Mutating a nanobody against a Spo0A homolog

The target is the stage 0 sporulation protein A homolog from Desulfosporosinus: MPSELILVVDDNAGIRGLLKEVLESKGYKVEIAQNGKEAIEKFHKCVPSVVLLDSRMPGMNGVKVAEILKAVSPELPIIMISSYSEQRDIKIAQEKGFVSYSLTKPFDINEINKLLHTFLFHEVD

The starting nanobody, numbered sequentially, is: QVQLVESGGGLVQAGGSLRLSCAASGYTFSSDAVGWYRQAPGKERELVAGIIEESGEYYYADSVKGRFTISRDNAKNTVYLQMNSLKPEDTAVYYCAAWVDDDDDVQYWGQGTQVTVSS

Modelled complex:
């Protein structure tokens, strides 16, 4: 499997930890960020291939983070993780090109691996 | 002091079932992730199932999907792994693990419980 770098942005330690464990077991490199400020800092340090981004975080929300990152790197795939109640806002952000795909909680973490293959390798099964 | 204590392992024939339990003391499962790992002789430890308490995200390794089910009983502060349709290749030491706020790595491990599946 490829050594692509995935940035996981979520204020929940359980989500960060389990996602990191699963993605690393699939051969990815993983960096984590707990909030929008840290996500922007790590993006500039690491230059990730894909960002998994929580839509609701204390301080700067995920849509704003996505907008900032896309302004710097328009080709960067951003996968938003959101609740059902946020779907309309996320759809709008997706139509504007800030968000590449969204996953609604709860989800099967294995679906993230399928999405990563799509965005990183353009694989046809 | 935080302890995770597994139980429910043993010897079982292929096709059988076991339920593993992981009881926590000195720590309350709440907003963290919990999971089950296994390590067979001569193999690397692997994550077989995981779940996030508050939001319900889940993971099953392909080798166990449809046969194993992770669950929680927050009132008993306990996590379970129901293992059905067991195969000899499921033979391993099974470990309970928890991810907690201060770190993005597994913070707590249980001591492990042996599961042996005979043909």

All structures and outcomes here are computed predictions, not measurements.

With Y58I, the binder's predicted affinity stays about level, and the starting design remains the parent sequence. Tyr58, in CDR2, makes backbone hydrogen bonds with target Phe107 and Ile109 and rests against Phe107 and Asp108. Isoleucine only grazes Ile109 and Asn110, and binder Lys65 loses its salt bridge to target Asp108. New contacts from binder Asp32 to target Asn12 and Ala13 may compensate.

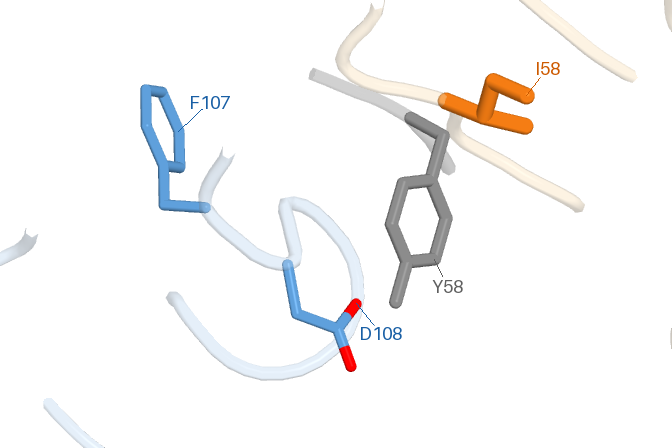
Y58I beside target Phe107 and Asp108, with the old side chain gray, the new one orange and target residues blue. Dashes in these pictures mark polar contacts in a single prediction; some don't hold up in repeat predictions, and the text doesn't count them.

There is reason to expect that E57L/Y59F weakens binding. Both CDR2 positions keep their target neighbors: Lys105, Phe107 and Ile109 for position 57, and Val22, Ile109 and Asn110 for 59. The contacts do little to explain the drop, though losing a negative charge near target Lys105, or the tyrosine hydroxyl, could matter.

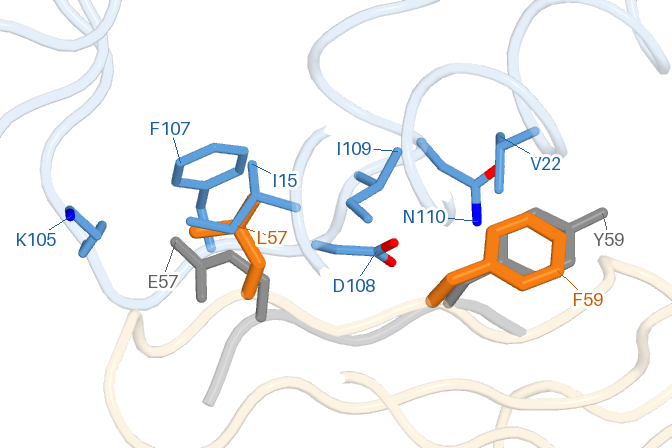
E57L/Y59F with target residues including Val22, Lys105, Phe107 and Ile109.

G56N is expected to weaken the complex. This CDR2 position only brushes target Pro106 before and after, and binder Glu54 even gains a hydrogen bond to target Asn12. The contacts leave the result unexplained; perhaps the loop needs a backbone conformation that glycine adopts most easily.

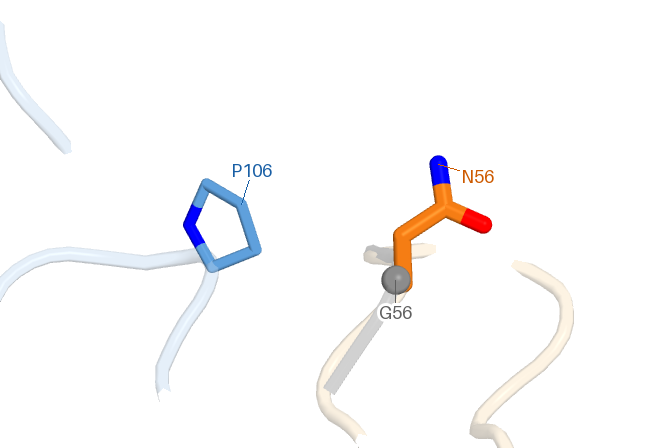
G56N next to target Pro106.

Predicted affinity falls steeply with D32R/Y58I/Y59I/D101M. No reliable bound arrangement emerges, so there are no new contacts to read. Both CDR2 tyrosines that meet the target around Ile109 are gone, a plausible cause, but the mutations at the lightly engaged CDR1 position 32 and CDR3 position 101 may contribute.

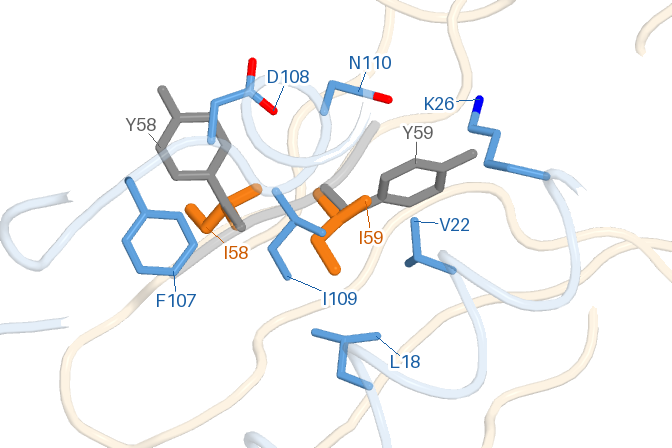
Y58I and Y59I, laid onto the parent's pose, near target Val22 and Phe107 through Asn110.

D101Q/D102G/D103P/D105L should make binding stronger, according to the prediction, and this candidate becomes the parent sequence. The original CDR3 aspartates make little or no steady contact. Now Gln101 hydrogen bonds to the backbone of target Ala13, the Gly102 backbone bonds to target Arg16, and Pro103 sits at the fringe. Leu105 lies against target Arg16, Gly17, Lys20 and Ile32, where it can cover nonpolar surface, including the stems of the basic side chains. Trading idle charges for a closer fit probably helps, though no mutation can be credited alone.

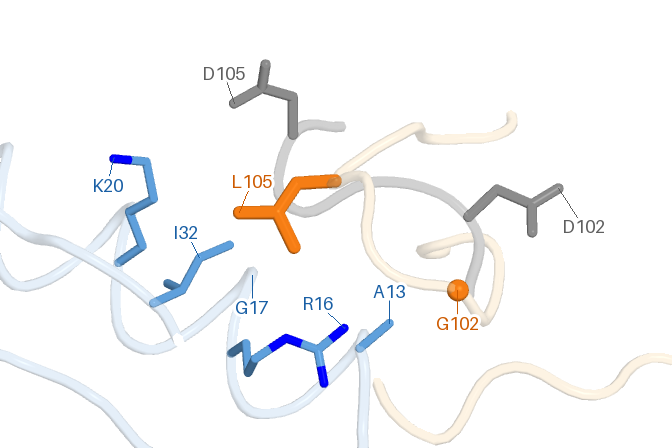
D102G and D105L with target Ala13, Arg16, Gly17, Lys20 and Ile32.

Y58F/Y59W is expected to loosen the complex. Binder Phe58 keeps the backbone hydrogen bonds but loses its packing against target Phe107. Trp59 retains the tyrosine's neighbors and adds a hydrogen bond to target Asn110. Aromatic character alone seems insufficient at this pair of positions.

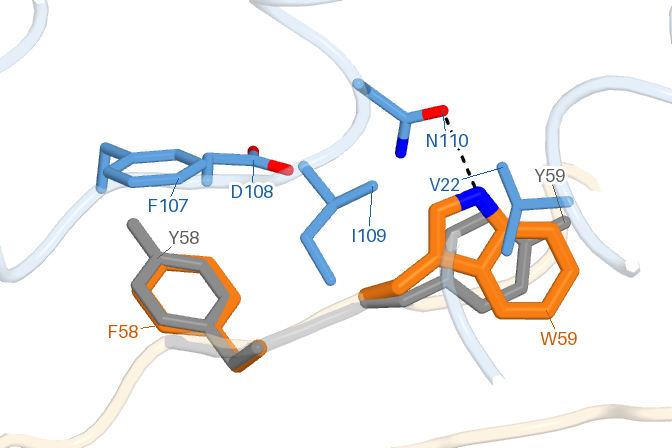
Y58F/Y59W against target Val22 and Phe107 through Asn110.

Relative to the parent sequence, predicted affinity drops sharply with G56Q/W99F. In CDR3, Trp99 covers Gly14, Gly17 and Leu18 of a target helix; phenylalanine gives up Gly14 and touches Glu21. Gln56 gains a backbone hydrogen bond to target Phe107, and binder Glu57 forms a salt bridge with target Lys105, but Glu57 leaves Ile109 and Gln101 loses its bond to Ala13. Glycines leave a helix face flat and exposed, which may suit the broader indole ring, though replacing Gly56 is already unfavorable with asparagine.

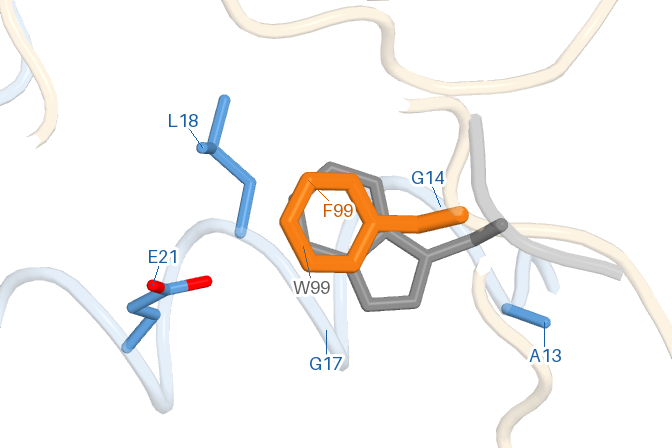
W99F over target Ala13, Gly14, Gly17, Leu18 and Glu21.

The modelling gives reason to expect stronger binding from I52V, which is carried forward. In CDR2, Ile52 touches target Ile15 and Leu18, while valine keeps only Ile15. Binder Glu57 now reaches Ile15 too, although Gln101 loses its hydrogen bond to target Ala13. Removing a methylene plausibly lets the loop settle closer while keeping this patch nonpolar.

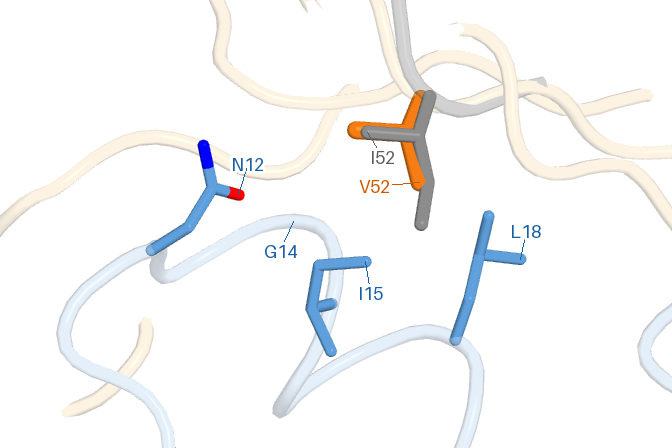
I52V with target Asn12, Gly14, Ile15 and Leu18.

D32G/V52E/E57G/Y59L is expected to weaken the complex greatly. On the binder, Gly32 lets go of target Ala13, Gly57 all but abandons the surface spanning Ile15 and Lys105 to Ile109, and Leu59 no longer reaches Asn110. Glu52 hydrogen bonds to target Asn12 but puts a carboxylate beside the nonpolar Ile15. Lost packing and an awkwardly placed charge could both be responsible.

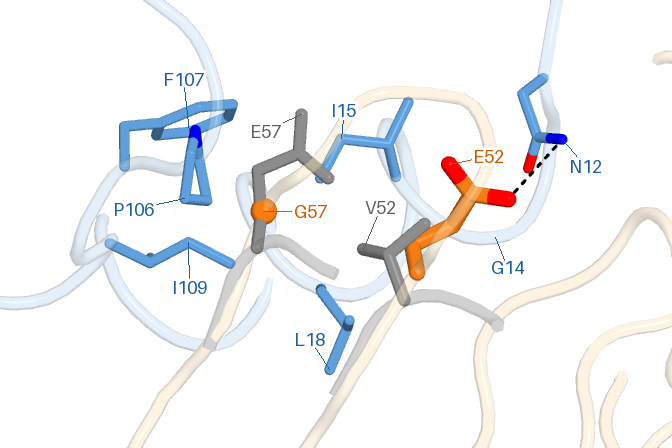
V52E and E57G among target residues including Asn12, Ile15, Phe107 and Ile109.

Computed affinity decreases markedly after D32V/G50E/I51A/L105I, and the nanobody cannot be placed with confidence. In the parent sequence, binder Asp32 touches target Ala13, Leu105 touches Ala13 and Gly17, and CDR2 residues Gly50 and Ile51 skim Leu18. Glutamate may crowd that hydrophobic spot, and shortening Ile51 may disturb the nanobody's own packing, but the causes cannot be separated.

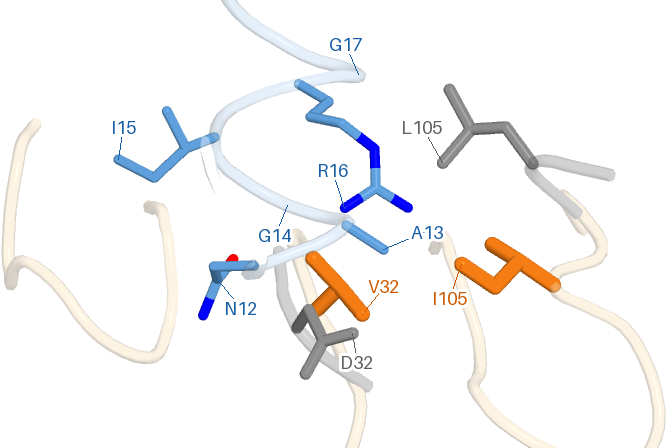
D32V and L105I, laid onto the parent's pose, beside target Asn12 through Gly17.

We can expect much weaker binding from D32N/V52I/E57W/Y58I. Binder Trp57 reaches additional hydrophobic target residues, Leu19, Ile81 and Ile112, and Ile52 regains Leu18. Yet Asn32 and Ile58 have no steady contact, and binder Tyr59 and Tyr60 both lose target Asn110. The deeper reach seems not to make up for a detached neighboring strand, and the candidate also undoes the favorable valine at 52.

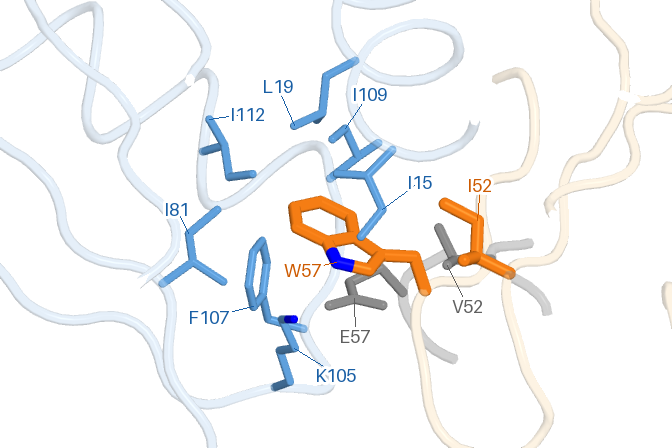
V52I and E57W with target residues including Ile15, Leu19, Ile81 and Ile112.

D32N/G50L/E57T/Y59G is expected to leave the complex far weaker. Binder Leu50 does engage target Leu18, but Asn32 loses Ala13, Thr57 keeps only Phe107, and Gly59 just grazes Ile109. The nanobody shifts, and its unmutated Tyr58 loses the backbone bond to target Phe107 and the contact with Asp108. This suggests that the side chains flanking Tyr58 help hold its backbone in place.

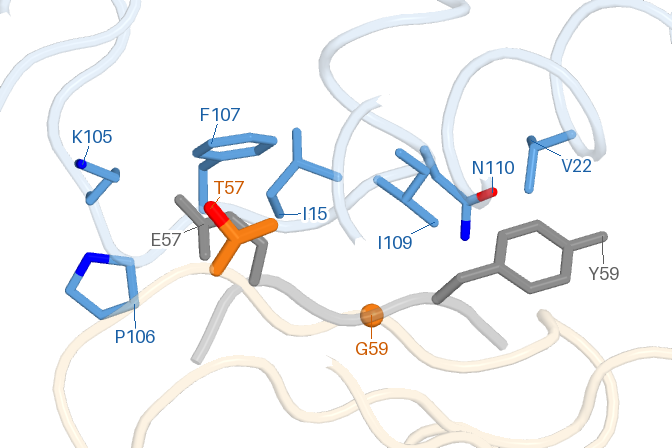
E57T and Y59G with target residues including Val22, Phe107, Ile109 and Asn110.

Predicted affinity increases with D32A/Q107K, giving a new parent sequence. Binder Ala32 keeps the contact with target Ala13 without bringing a charge to it. In CDR3, Gln107 has no steady partner, whereas Lys107 forms a salt bridge with target Glu21. The hydrogen bonds from binder Gln101 to Ala13 and Gly102 to Arg16 also return. The salt bridge is an attractive explanation, but neither mutation is tested alone.

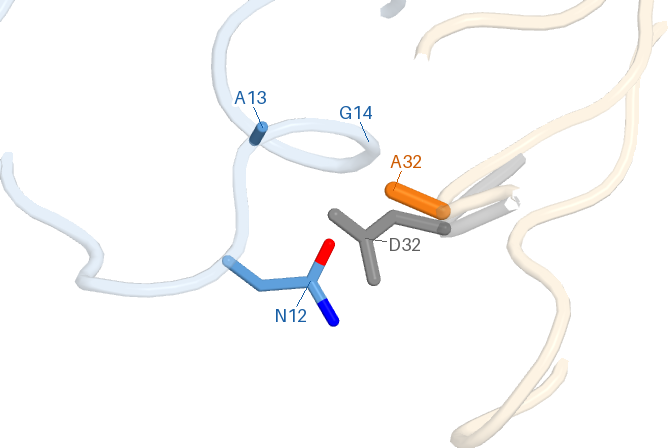
D32A beside target Asn12, Ala13 and Gly14.

There is reason to expect that A33G makes binding weaker. The methyl of CDR1 Ala33 rests on target Gly14, which glycine hardly reaches. Binder Val52 picks up Gly14 and other contacts shuffle, with Ala32 leaving target Ala13 and Gly102 and Leu105 losing Arg16. The methyl probably fills the space over the target glycine and steadies the adjacent loops.

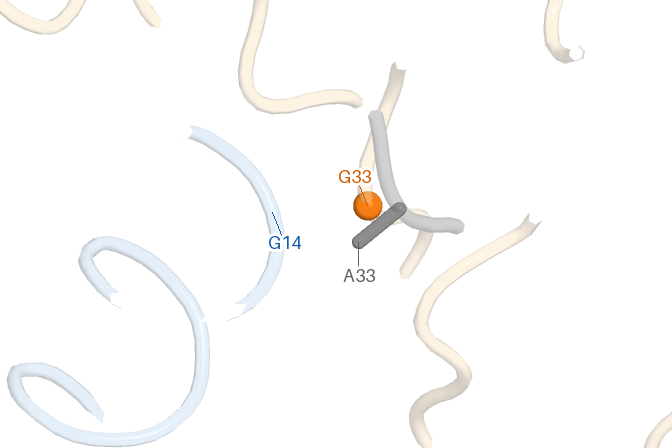
A33G opposite target Gly14.

Y59L/W99N is expected to weaken the complex severely, and no dependable binding mode is found. It removes the binder's aromatic cover from two target patches: Val22, Ile109 and Asn110 under Tyr59, and Gly17, Leu18 and Glu21 under Trp99. The smaller replacements probably cannot span those surfaces, although their individual costs are unknown.

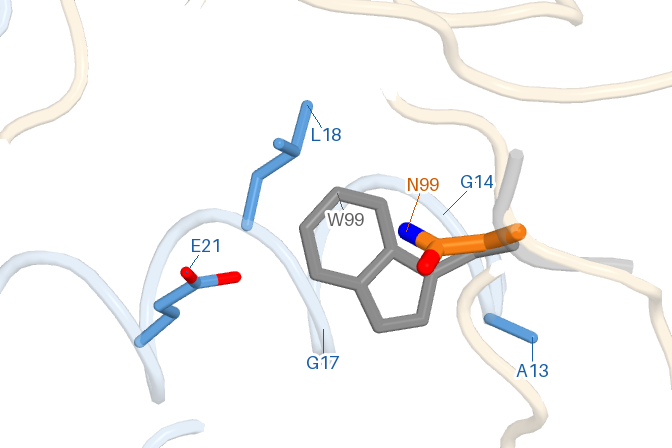
W99N with target Ala13, Gly14, Gly17, Leu18 and Glu21.

The best design carries D32A/I52V/D101Q/D102G/D103P/D105L/Q107K. It has a confidently modelled interface and is predicted to bind far better than the start.

Its sequence is: QVQLVESGGGLVQAGGSLRLSCAASGYTFSSAAVGWYRQAPGKERELVAGIVEESGEYYYADSVKGRFTISRDNAKNTVYLQMNSLKPEDTAVYYCAAWVQGPDLVKYWGQGTQVTVSS

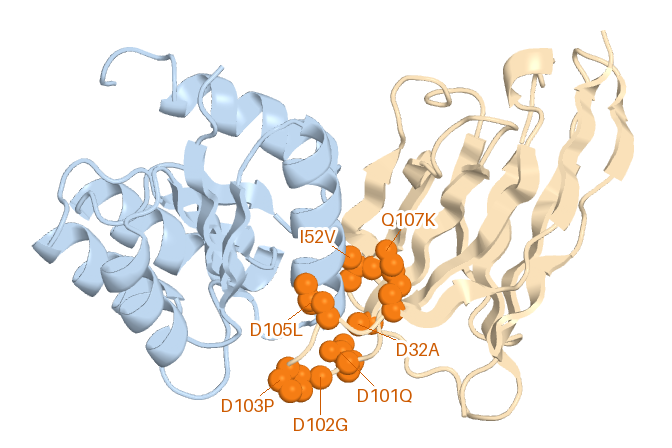
The whole final complex, with the target pale blue, the binder pale orange and side chains that differ from the start as orange spheres.

The predictions favor a binder that grips two neighboring parts of this target. Along the helix from Ala13 to Val22, they favor small nonpolar binder residues, Ala32, Ala33 and Val52, near Ala13, Gly14 and Ile15, and a broad Trp99 over Gly17 and Leu18. Binder Leu105 covers the Arg16 and Lys20 side, supported by hydrogen bonds from Gln101 and Gly102, while Tyr37 and Lys107 supply a hydrogen bond and a positive charge for target Glu21.

Along the target's Lys105 to Asn110 stretch, they favor the original CDR2 segment: Gly56, a long Glu57, Tyr58 pairing backbone to backbone, and Tyr59 bridging Val22 and Ile109, with the framework Tyr60 backbone bonded to Asn110. Position 58 tolerates isoleucine alone, but without predicted gain. The changes to avoid are replacing Gly56, trimming Ala33 or going back to isoleucine at 52, and, on evidence from combined mutations only, shrinking Glu57, Tyr59 or Trp99, placing acids beside target Ile15 or Leu18, or restoring the idle CDR3 aspartates.